# An antibody Fv against Pseudomonas PilZ

The target was the type IV pilus assembly protein PilZ: MFTERRIERHQLPCYLKVFNRYTGQPIGFLGNVDEEGLMLISNLPLLVGPDFELQIKLPDQVINLTAACLWCHEDVTPGHYDSGFQLLHANVEYEHLVCALRDYFSFPMNESA

The starting antibody was: VH: QVQLVQSGAEVKKPGSSVKVSCKASGGTSKNDWLSWVRQAPGQGLEWMGWIIPHYGNTNYAQKFQGRVIITADESSNTAYMELNSLKSEDTAVYYCAKILIILAPTPDLPATRVLDIWGQGTMVTVSS VL: DIVLTQTPLSLPVSLGDQASISCRSSQSVVGSRGDTVVHWYLQKPGQSPKLLIYKTSNRFSGVPDRFSGSGSGTDFTLKISRVEAEDLGVYFCSQNDEFNRATFGAGTKLELK

Predicted structure:
């Protein structure tokens, strides 16, 4: 049985790290993701206004995307920030990541999931 | 087709405030951005700020920081620009304009933004 | 901050003339940040501005092909191959910074001799 699941930001299995594509600086961790947008979790506030050129590095590939930060607010845990982004552009590797994350949570785990 | 209709002309005294409305019709998105731009008589265009109406986030030109408040009421599809502590130099036509995001053909190139749909303008006259 | 310098500020023409308007940006490159293109707007007498050219050289919908834009780096040009009466008005170049804040040139008034 395949079911789509909402991914809680603290339940991502590997906490995929997200970098500024041009400076190489880590920005935060990937939260929820789909074909239209993404959420990042960070320990510094992100600016609303600039477009972000982002990179996710995987062991065998690099995912590049451009996203507009639409909102940023501090979590109930002080010093933790959640930011929502509108996806503007992504390479095909991003689409593969979204599908892989969907498949991971849709993998039949014999009701242990 | 999106249309922007602004409130009517206003005459104000120095030291007072003005609040201009901008109503959008013809379909809006939660990810839309809106700008305010003014033009003093016989002068050029001066950008004042933008808002993302669904989220309420704003950015103001430094010149107007502390005097301008841009807000939105998503239920009525209306944005507002309030300018406080008016001076005679604030006499101008005030425009709202919808931001169109233009993507590059590849994700390696930056997106950009243009003002594709403009309101009709609201004349605000500040005189004693 | 971006400064856009337009020349000339006033351009008297006869109908049928070729017209050329210059826009020079104080910024040629903002690293991987900010906009490296300009946009052109026309404001006809008594009207709101209208988008004419976006991303330096692309005509917006409904714009006649007698309008062309070019340029790179800090130097940009708008040309009108044969001026018509409906082309009279004030032309503004525009550029965005990394927070997507717009800057306008002072304008070039295209007017009859």
């Amino acid at each position: 049985m395949f079911t789509e699941r909402r991914i809680e930001r603290h339940q991502l299995p590997c906490y995929l790290k997200v970098f500024n594509r041009y400076t190489g600086q880590p920005i935060g961790f990937l939260g929820n993701v789909d074909e239209e947008g993404l959420m990042l979790i960070s320990n510094l506030p992100l600016l609303v206004g600039p477009d972000f050129e982002l990179q996710i590095k995987l062991p065998d590939q690099v995912i590049n995307l451009t996203a507009a930060c639409l909102w940023c607010h501090e979590d109930v845990t002080p010093g933790h920030y959640d930011s929502g982004f509108q996806l503007l552009h992504a390479n095909v590797e991003y689409e593969h990541l979204v599908c892989a994350l969907r498949d991971y949570f849709s993998f039949p785990m014999n009701e242990s999931a | 087709q999106v249309q922007l209709v602004q409130s009517g002309a206003e005459v104000k005294k120095p030291g007072s405030s003005v609040k201009v409305s901008c109503k959008a019709s013809g379909g809006t998105s939660k990810n839309d951005w809106l700008s305010w731009v003014r033009q003093a008589p016989g002068q050029g265009l001066e950008w004042m700020g933008w808002i993302i109406p669904h989220y309420g986030n704003t950015n103001y030109a430094q010149k107007f920081q502390g005097r301008v408040i841009i807000t939105a009421d998503e239920s009525s599809n209306t944005a507002y620009m309030e300018l406080n502590s008016l001076k005679s130099e604030d006499t101008a036509v005030y425009y709202c304009a919808k931001i169109l995001i233009i993507l590059a053909p590849t994700p390696d190139l930056p997106a950009t933004r243009v003002l594709d749909i403009w309101g009709q303008g609201t004349m605000v006259t500040v005189s004693s | 901050d971006i400064v856009l310098t337009q020349t000339p500020l006033s351009l008297p023409v006869s109908l049928g003339d070729q017209a050329s308007i210059s826009c020079r940006s104080s910024q040629s490159v903002v690293g991987s940040r900010g906009d490296t293109v300009v946009h052109w707007y026309l404001q006809k007498p008594g009207q709101s501005p209208k988008l004419l050219i976006y991303k330096t050289s692309n005509r917006f919908s409904g714009v006649p092909d007698r309008f062309s834009g070019s340029g790179s780096g800090t130097d940009f040009t708008l040309k009108i191959s044969r001026v018509e009466a409906e082309d009279l008005g004030v032309y503004f170049c525009s550029q965005n910074d990394e927070f997507n804040r717009a800057t306008f040139g002072a304008g070039t008034k295209l007017e009859l001799k």

The site centred on PilZ strands bearing Gly49, Asp51, Leu70, Trp71, Leu88 and His89, bordered by loops carrying Arg21, Tyr22, Leu47 and Val48. All structures and outcomes here came from prediction, and real binding may differ. Numbering runs sequentially along each chain, and each mutant was compared with the parent sequence, the best design up to that point.

## Mutant 1

The heavy chain received serine in place of Asn31, tryptophan in place of Ile52 and glutamine in place of Ala104. The originals touched PilZ Gln86, Leu70 and, faintly, His89, respectively. Predicted affinity fell sharply, and no reliable pose emerged. Tryptophan may have crowded Leu70, although no replacement was tested alone.

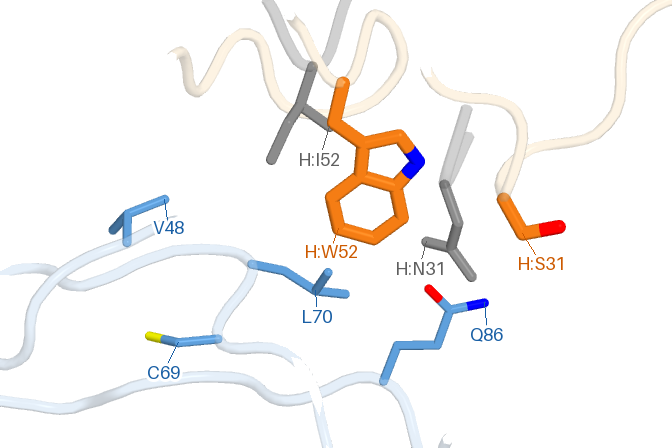
Heavy-chain Ser31 and Trp52 near PilZ Leu70 and Gln86, with old side chains gray, new ones orange and the target blue. Throughout, dashed lines are the polar contacts of just the one model drawn; only those that persist from model to model count as bonds in the text.

## Mutant 2

Serine went in place of heavy-chain Asn57, which lay against PilZ Val48. Predicted affinity rose, making this the parent sequence. Ser57 hydrogen-bonded to the backbone of PilZ Leu70; its short hydroxyl side chain probably suited that strand edge.

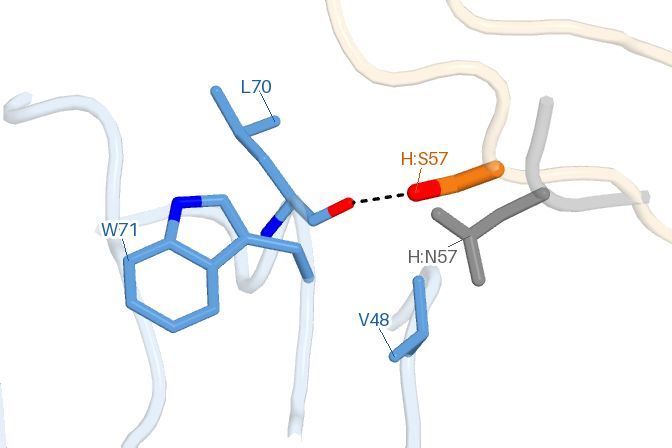
Serine at heavy-chain 57, with PilZ Val48, Leu70 and Trp71.

## Mutant 3

This mutant had histidine in place of heavy-chain Tyr55, asparagine in place of heavy-chain Ala104 and glycine in place of light-chain Arg33. Tyrosine rested on PilZ Leu70 and Trp71; alanine grazed His89, and arginine Glu53. The ranking hardly moved, so the parent stayed. Histidine kept tyrosine's partners, suggesting another flat ring could serve, while both marginal contacts disappeared.

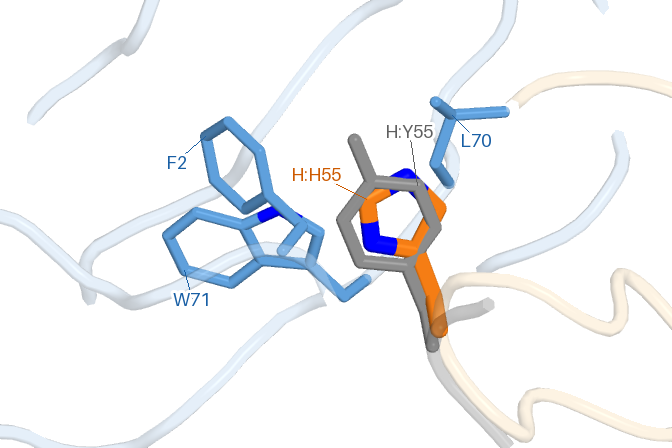
Histidine at heavy-chain 55, beside PilZ Leu70 and Trp71.

## Mutant 4

Lysine went in place of heavy-chain Arg113, salt-bridged to PilZ Asp51, and glycine in place of light-chain Ser32, which brushed Tyr22. The mutant ranked worse. Gly32 lost its slight contact, but lysine kept the bridge and heavy-chain Trp33 gained contacts with PilZ Ala68 and Gln86, so the contacts offered no clear explanation.

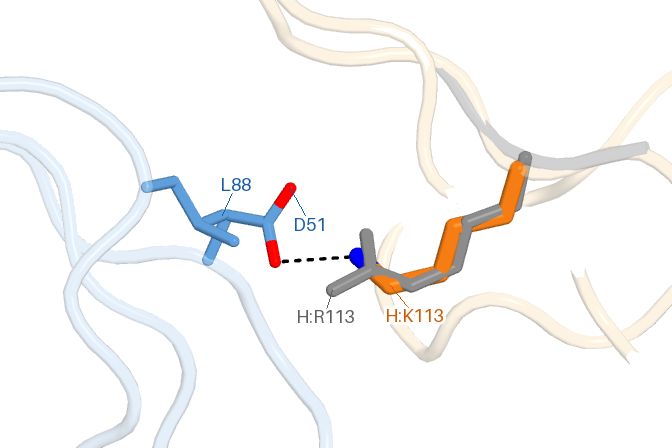
Lysine at heavy-chain 113, with PilZ Asp51 and Leu88 and the parent overlaid.

## Mutant 5

The heavy chain took arginine in place of Ser57, which bonded to PilZ Leu70's backbone, and alanine in place of Leu109, which had no stable partner. Predicted affinity fell. Arginine reached PilZ Val48, Trp71 and the Cys72 backbone, while alanine skimmed Glu53. Those contacts may not have repaid the lost serine bond and the cost of ordering a long side chain.

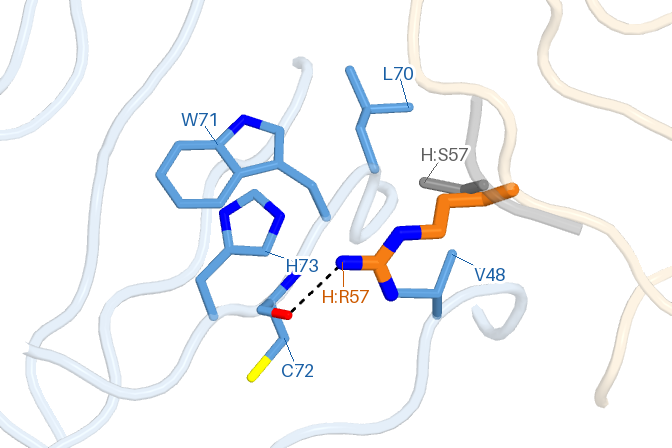
Arginine at heavy-chain 57, among PilZ Val48, Leu70, Trp71 and Cys72.

## Mutant 6

Next came valine in place of heavy-chain Pro107 and isoleucine in place of light-chain Ser32. Proline met PilZ His89 and hydrogen-bonded through its backbone to Thr66; serine only brushed Tyr22. The pair ranked better and became the parent sequence. Valine nestled against PilZ Asn64, Leu65 and His89, and isoleucine against Tyr22. Added nonpolar packing at either position could have helped.

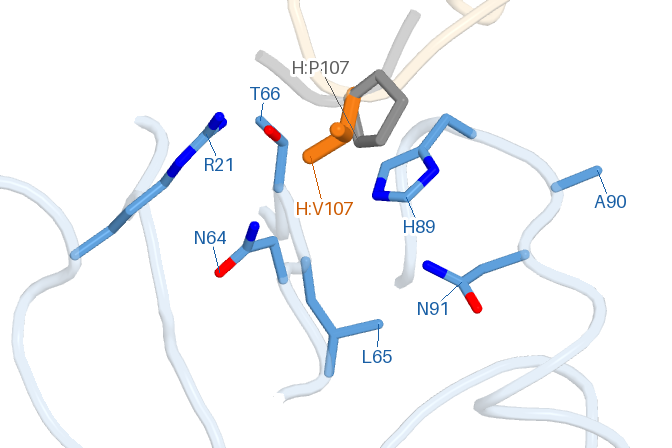
Valine at heavy-chain 107, near PilZ Asn64, Leu65, Thr66 and His89.

## Mutant 7

The only replacement was histidine in place of heavy-chain Arg113, the partner of PilZ Asp51. Predicted affinity fell steeply, leaving no dependable pose. Shorter and mostly uncharged, histidine probably could not sustain the salt bridge.

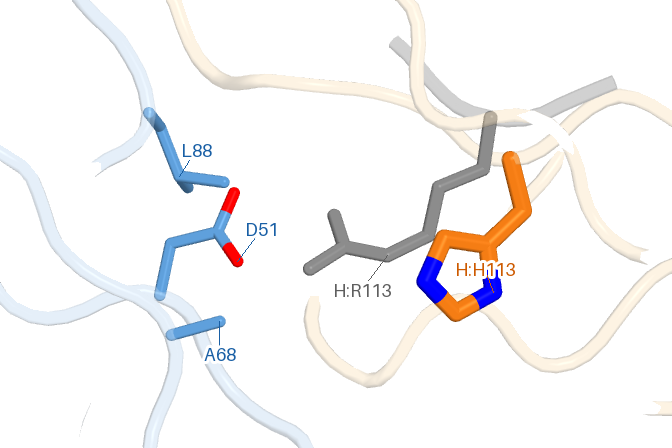
Histidine at heavy-chain 113, overlaid on the parent's pose near PilZ Asp51.

## Mutant 8

Threonine went in place of heavy-chain Ile52, histidine in place of heavy-chain Tyr55 and valine in place of light-chain Ile32. The first two originals covered PilZ Leu70, tyrosine also met Trp71, and Ile32 met Tyr22. This combination ranked worse. Histidine held its contacts, but threonine scarcely reached Leu70 and valine left Tyr22. Heavy-chain Trp33 traded packing on PilZ Gly49 for a hydrogen bond to Gln86. Thinner hydrophobic packing was a plausible cause.

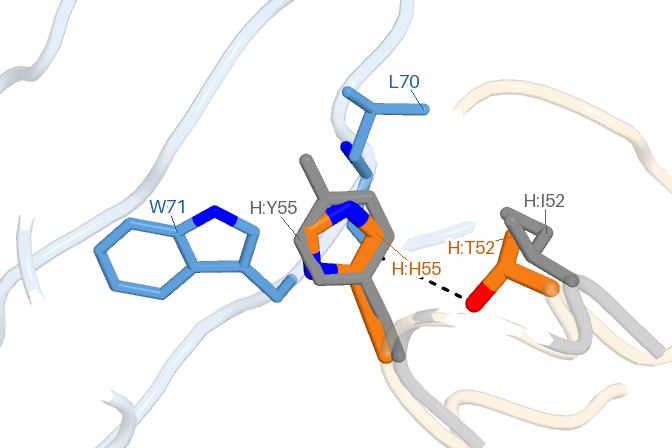
Heavy-chain Thr52 and His55, with PilZ Leu70 and Trp71.

## Mutant 9

This mutant carried lysine in place of heavy-chain Asn31, asparagine in place of heavy-chain Trp33 and serine in place of light-chain Asn100. Asn31 touched PilZ Leu70 and Gln86, Trp33 covered Gly49 and Leu70, and Asn100 bonded to Gly49's backbone. It ranked far worse, with no credible pose. Losing tryptophan's broad ring may have mattered, though the replacements could not be separated.

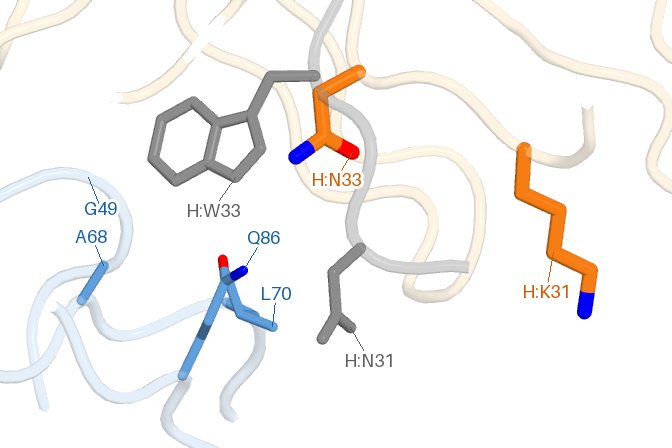
Heavy-chain Lys31 and Asn33, overlaid on the parent's pose near PilZ Gly49, Leu70 and Gln86.

## Mutant 10

Methionine went in place of heavy-chain Tyr55, threonine in place of heavy-chain Val107 and glycine in place of light-chain Phe99. Tyrosine lay on PilZ Leu70 and Trp71, valine on Asn64, Leu65 and His89, and phenylalanine on Leu47 and Pro50. Predicted affinity fell heavily, and placement became uncertain. Removing aromatic rings while making position 107 polar probably sacrificed too much packing.

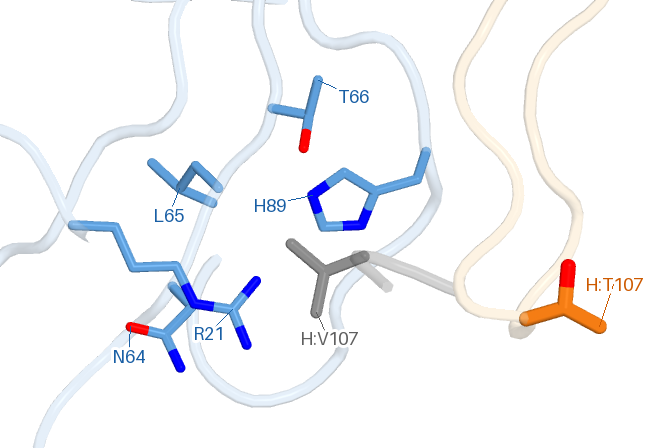
Threonine at heavy-chain 107, overlaid on the parent's pose near PilZ Asn64, Leu65 and His89.

## Mutant 11

Here aspartate stood in place of both heavy-chain Asn31 and light-chain Asn100, and leucine in place of light-chain Phe99. Asn31 met PilZ Leu70 and Gln86, Asn100 the Gly49 backbone, and Phe99 Leu47 and Pro50. The ranking was far worse, without a trustworthy pose. Among several possible causes, Asp100 could not donate a side-chain hydrogen bond and might have repelled nearby PilZ Asp51.

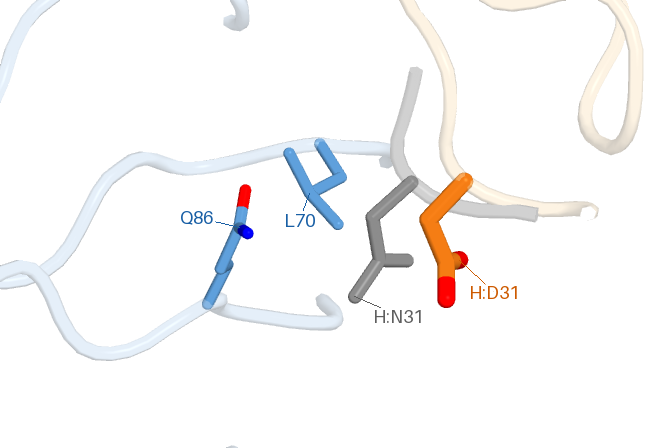
Aspartate at heavy-chain 31, overlaid on the parent's pose near PilZ Leu70 and Gln86.

## Mutant 12

Glycine went in place of heavy-chain Ala104, lysine in place of heavy-chain Pro105 and glutamine in place of light-chain Asn100. Alanine shared a backbone hydrogen bond with PilZ Leu88, proline had no lasting contact, and asparagine bonded to Gly49's backbone. Predicted affinity rose, and this became the parent sequence. Glutamine preserved the Gly49 bond, while glycine and lysine merely grazed PilZ His89. The contacts did not explain the gain; a more flexible loop or a longer amide might have contributed.

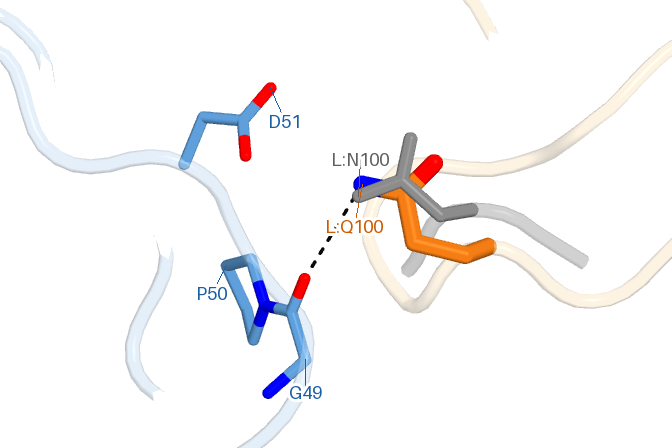
Glutamine at light-chain 100, beside PilZ Gly49, Pro50 and Asp51.

## Mutant 13

Proline went in place of heavy-chain Leu103, which leaned on PilZ Leu88. Predicted affinity was essentially unchanged, and the parent stayed. Proline only skimmed Leu88 and His89, suggesting that close packing here was dispensable.

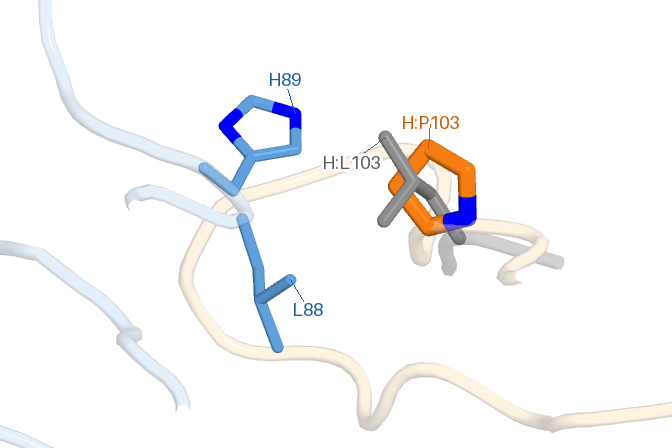
Proline at heavy-chain 103, with PilZ Leu88 and His89.

## Mutant 14

Tyrosine went in place of heavy-chain Arg113, paired with PilZ Asp51, and valine in place of light-chain Phe99, set against Leu47 and Pro50. The mutant ranked far worse and found no convincing pose. As with histidine, losing the positive charge was a likely cause, perhaps compounded by the missing phenyl ring.

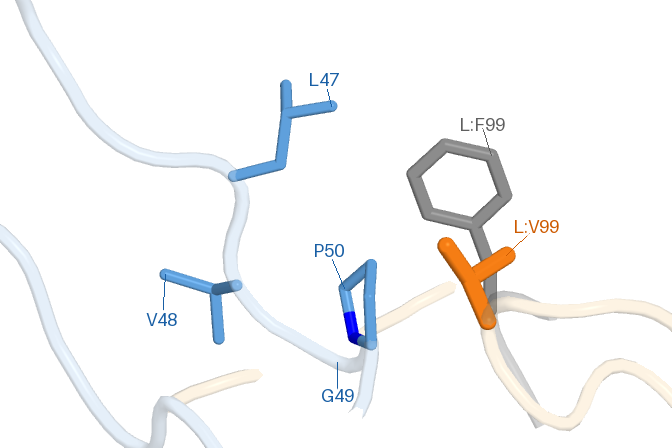
Valine at light-chain 99, overlaid on the parent's pose near PilZ Leu47 and Pro50.

## Mutant 15

Serine went in place of light-chain Val29, which had no regular contact with PilZ. The ranking held level, and the parent stayed. Serine made no lasting contact either, as expected outside the interface.

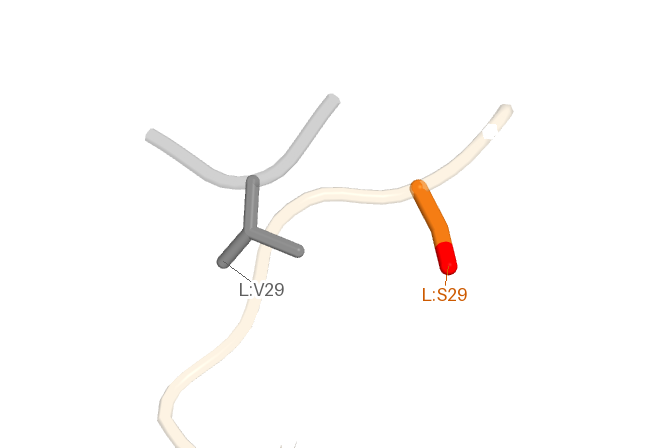
Serine at light-chain 29, with the parent overlaid and no PilZ residue close enough to draw.

## What the predictions favored

Mutant 12 was the best overall, carrying heavy-chain Ser57, Gly104, Lys105 and Val107 with light-chain Ile32 and Gln100. It ranked far better than the start, with a moderately confident predicted interface.

Its sequence was: VH: QVQLVQSGAEVKKPGSSVKVSCKASGGTSKNDWLSWVRQAPGQGLEWMGWIIPHYGSTNYAQKFQGRVIITADESSNTAYMELNSLKSEDTAVYYCAKILIILGKTVDLPATRVLDIWGQGTMVTVSS VL: DIVLTQTPLSLPVSLGDQASISCRSSQSVVGIRGDTVVHWYLQKPGQSPKLLIYKTSNRFSGVPDRFSGSGSGTDFTLKISRVEAEDLGVYFCSQNDEFQRATFGAGTKLELK

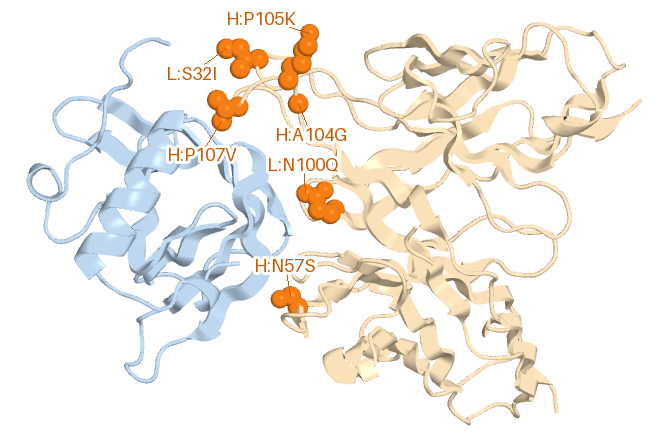
The whole complex, with PilZ pale blue, the antibody pale orange and changed side chains as orange spheres.

The predictions favored heavy-chain arginine at 113, opposite PilZ Asp51, and a small hydroxyl at 57 for the Leu70 backbone. Heavy-chain Trp33, Trp50, Ile52 and a ring at 55 covered the largely hydrophobic surface spanning PilZ Val48, Gly49, Leu70 and Trp71. Nonpolar heavy-chain Val107 fitted against PilZ Asn64, Leu65 and His89, while its neighbor Asp108, never varied, paired with Arg21. In the light chain, the preference was for Phe99 over PilZ Leu47 and Pro50, and an amide at 100 for the Gly49 backbone.

The clearest thing to avoid was losing the positive charge at heavy-chain 113. Replacing heavy-chain Asn31, Trp33 or Ile52, or light-chain Phe99, also looked risky, though these were only changed in combinations. Heavy-chain 103 and light-chain 29 appeared more forgiving.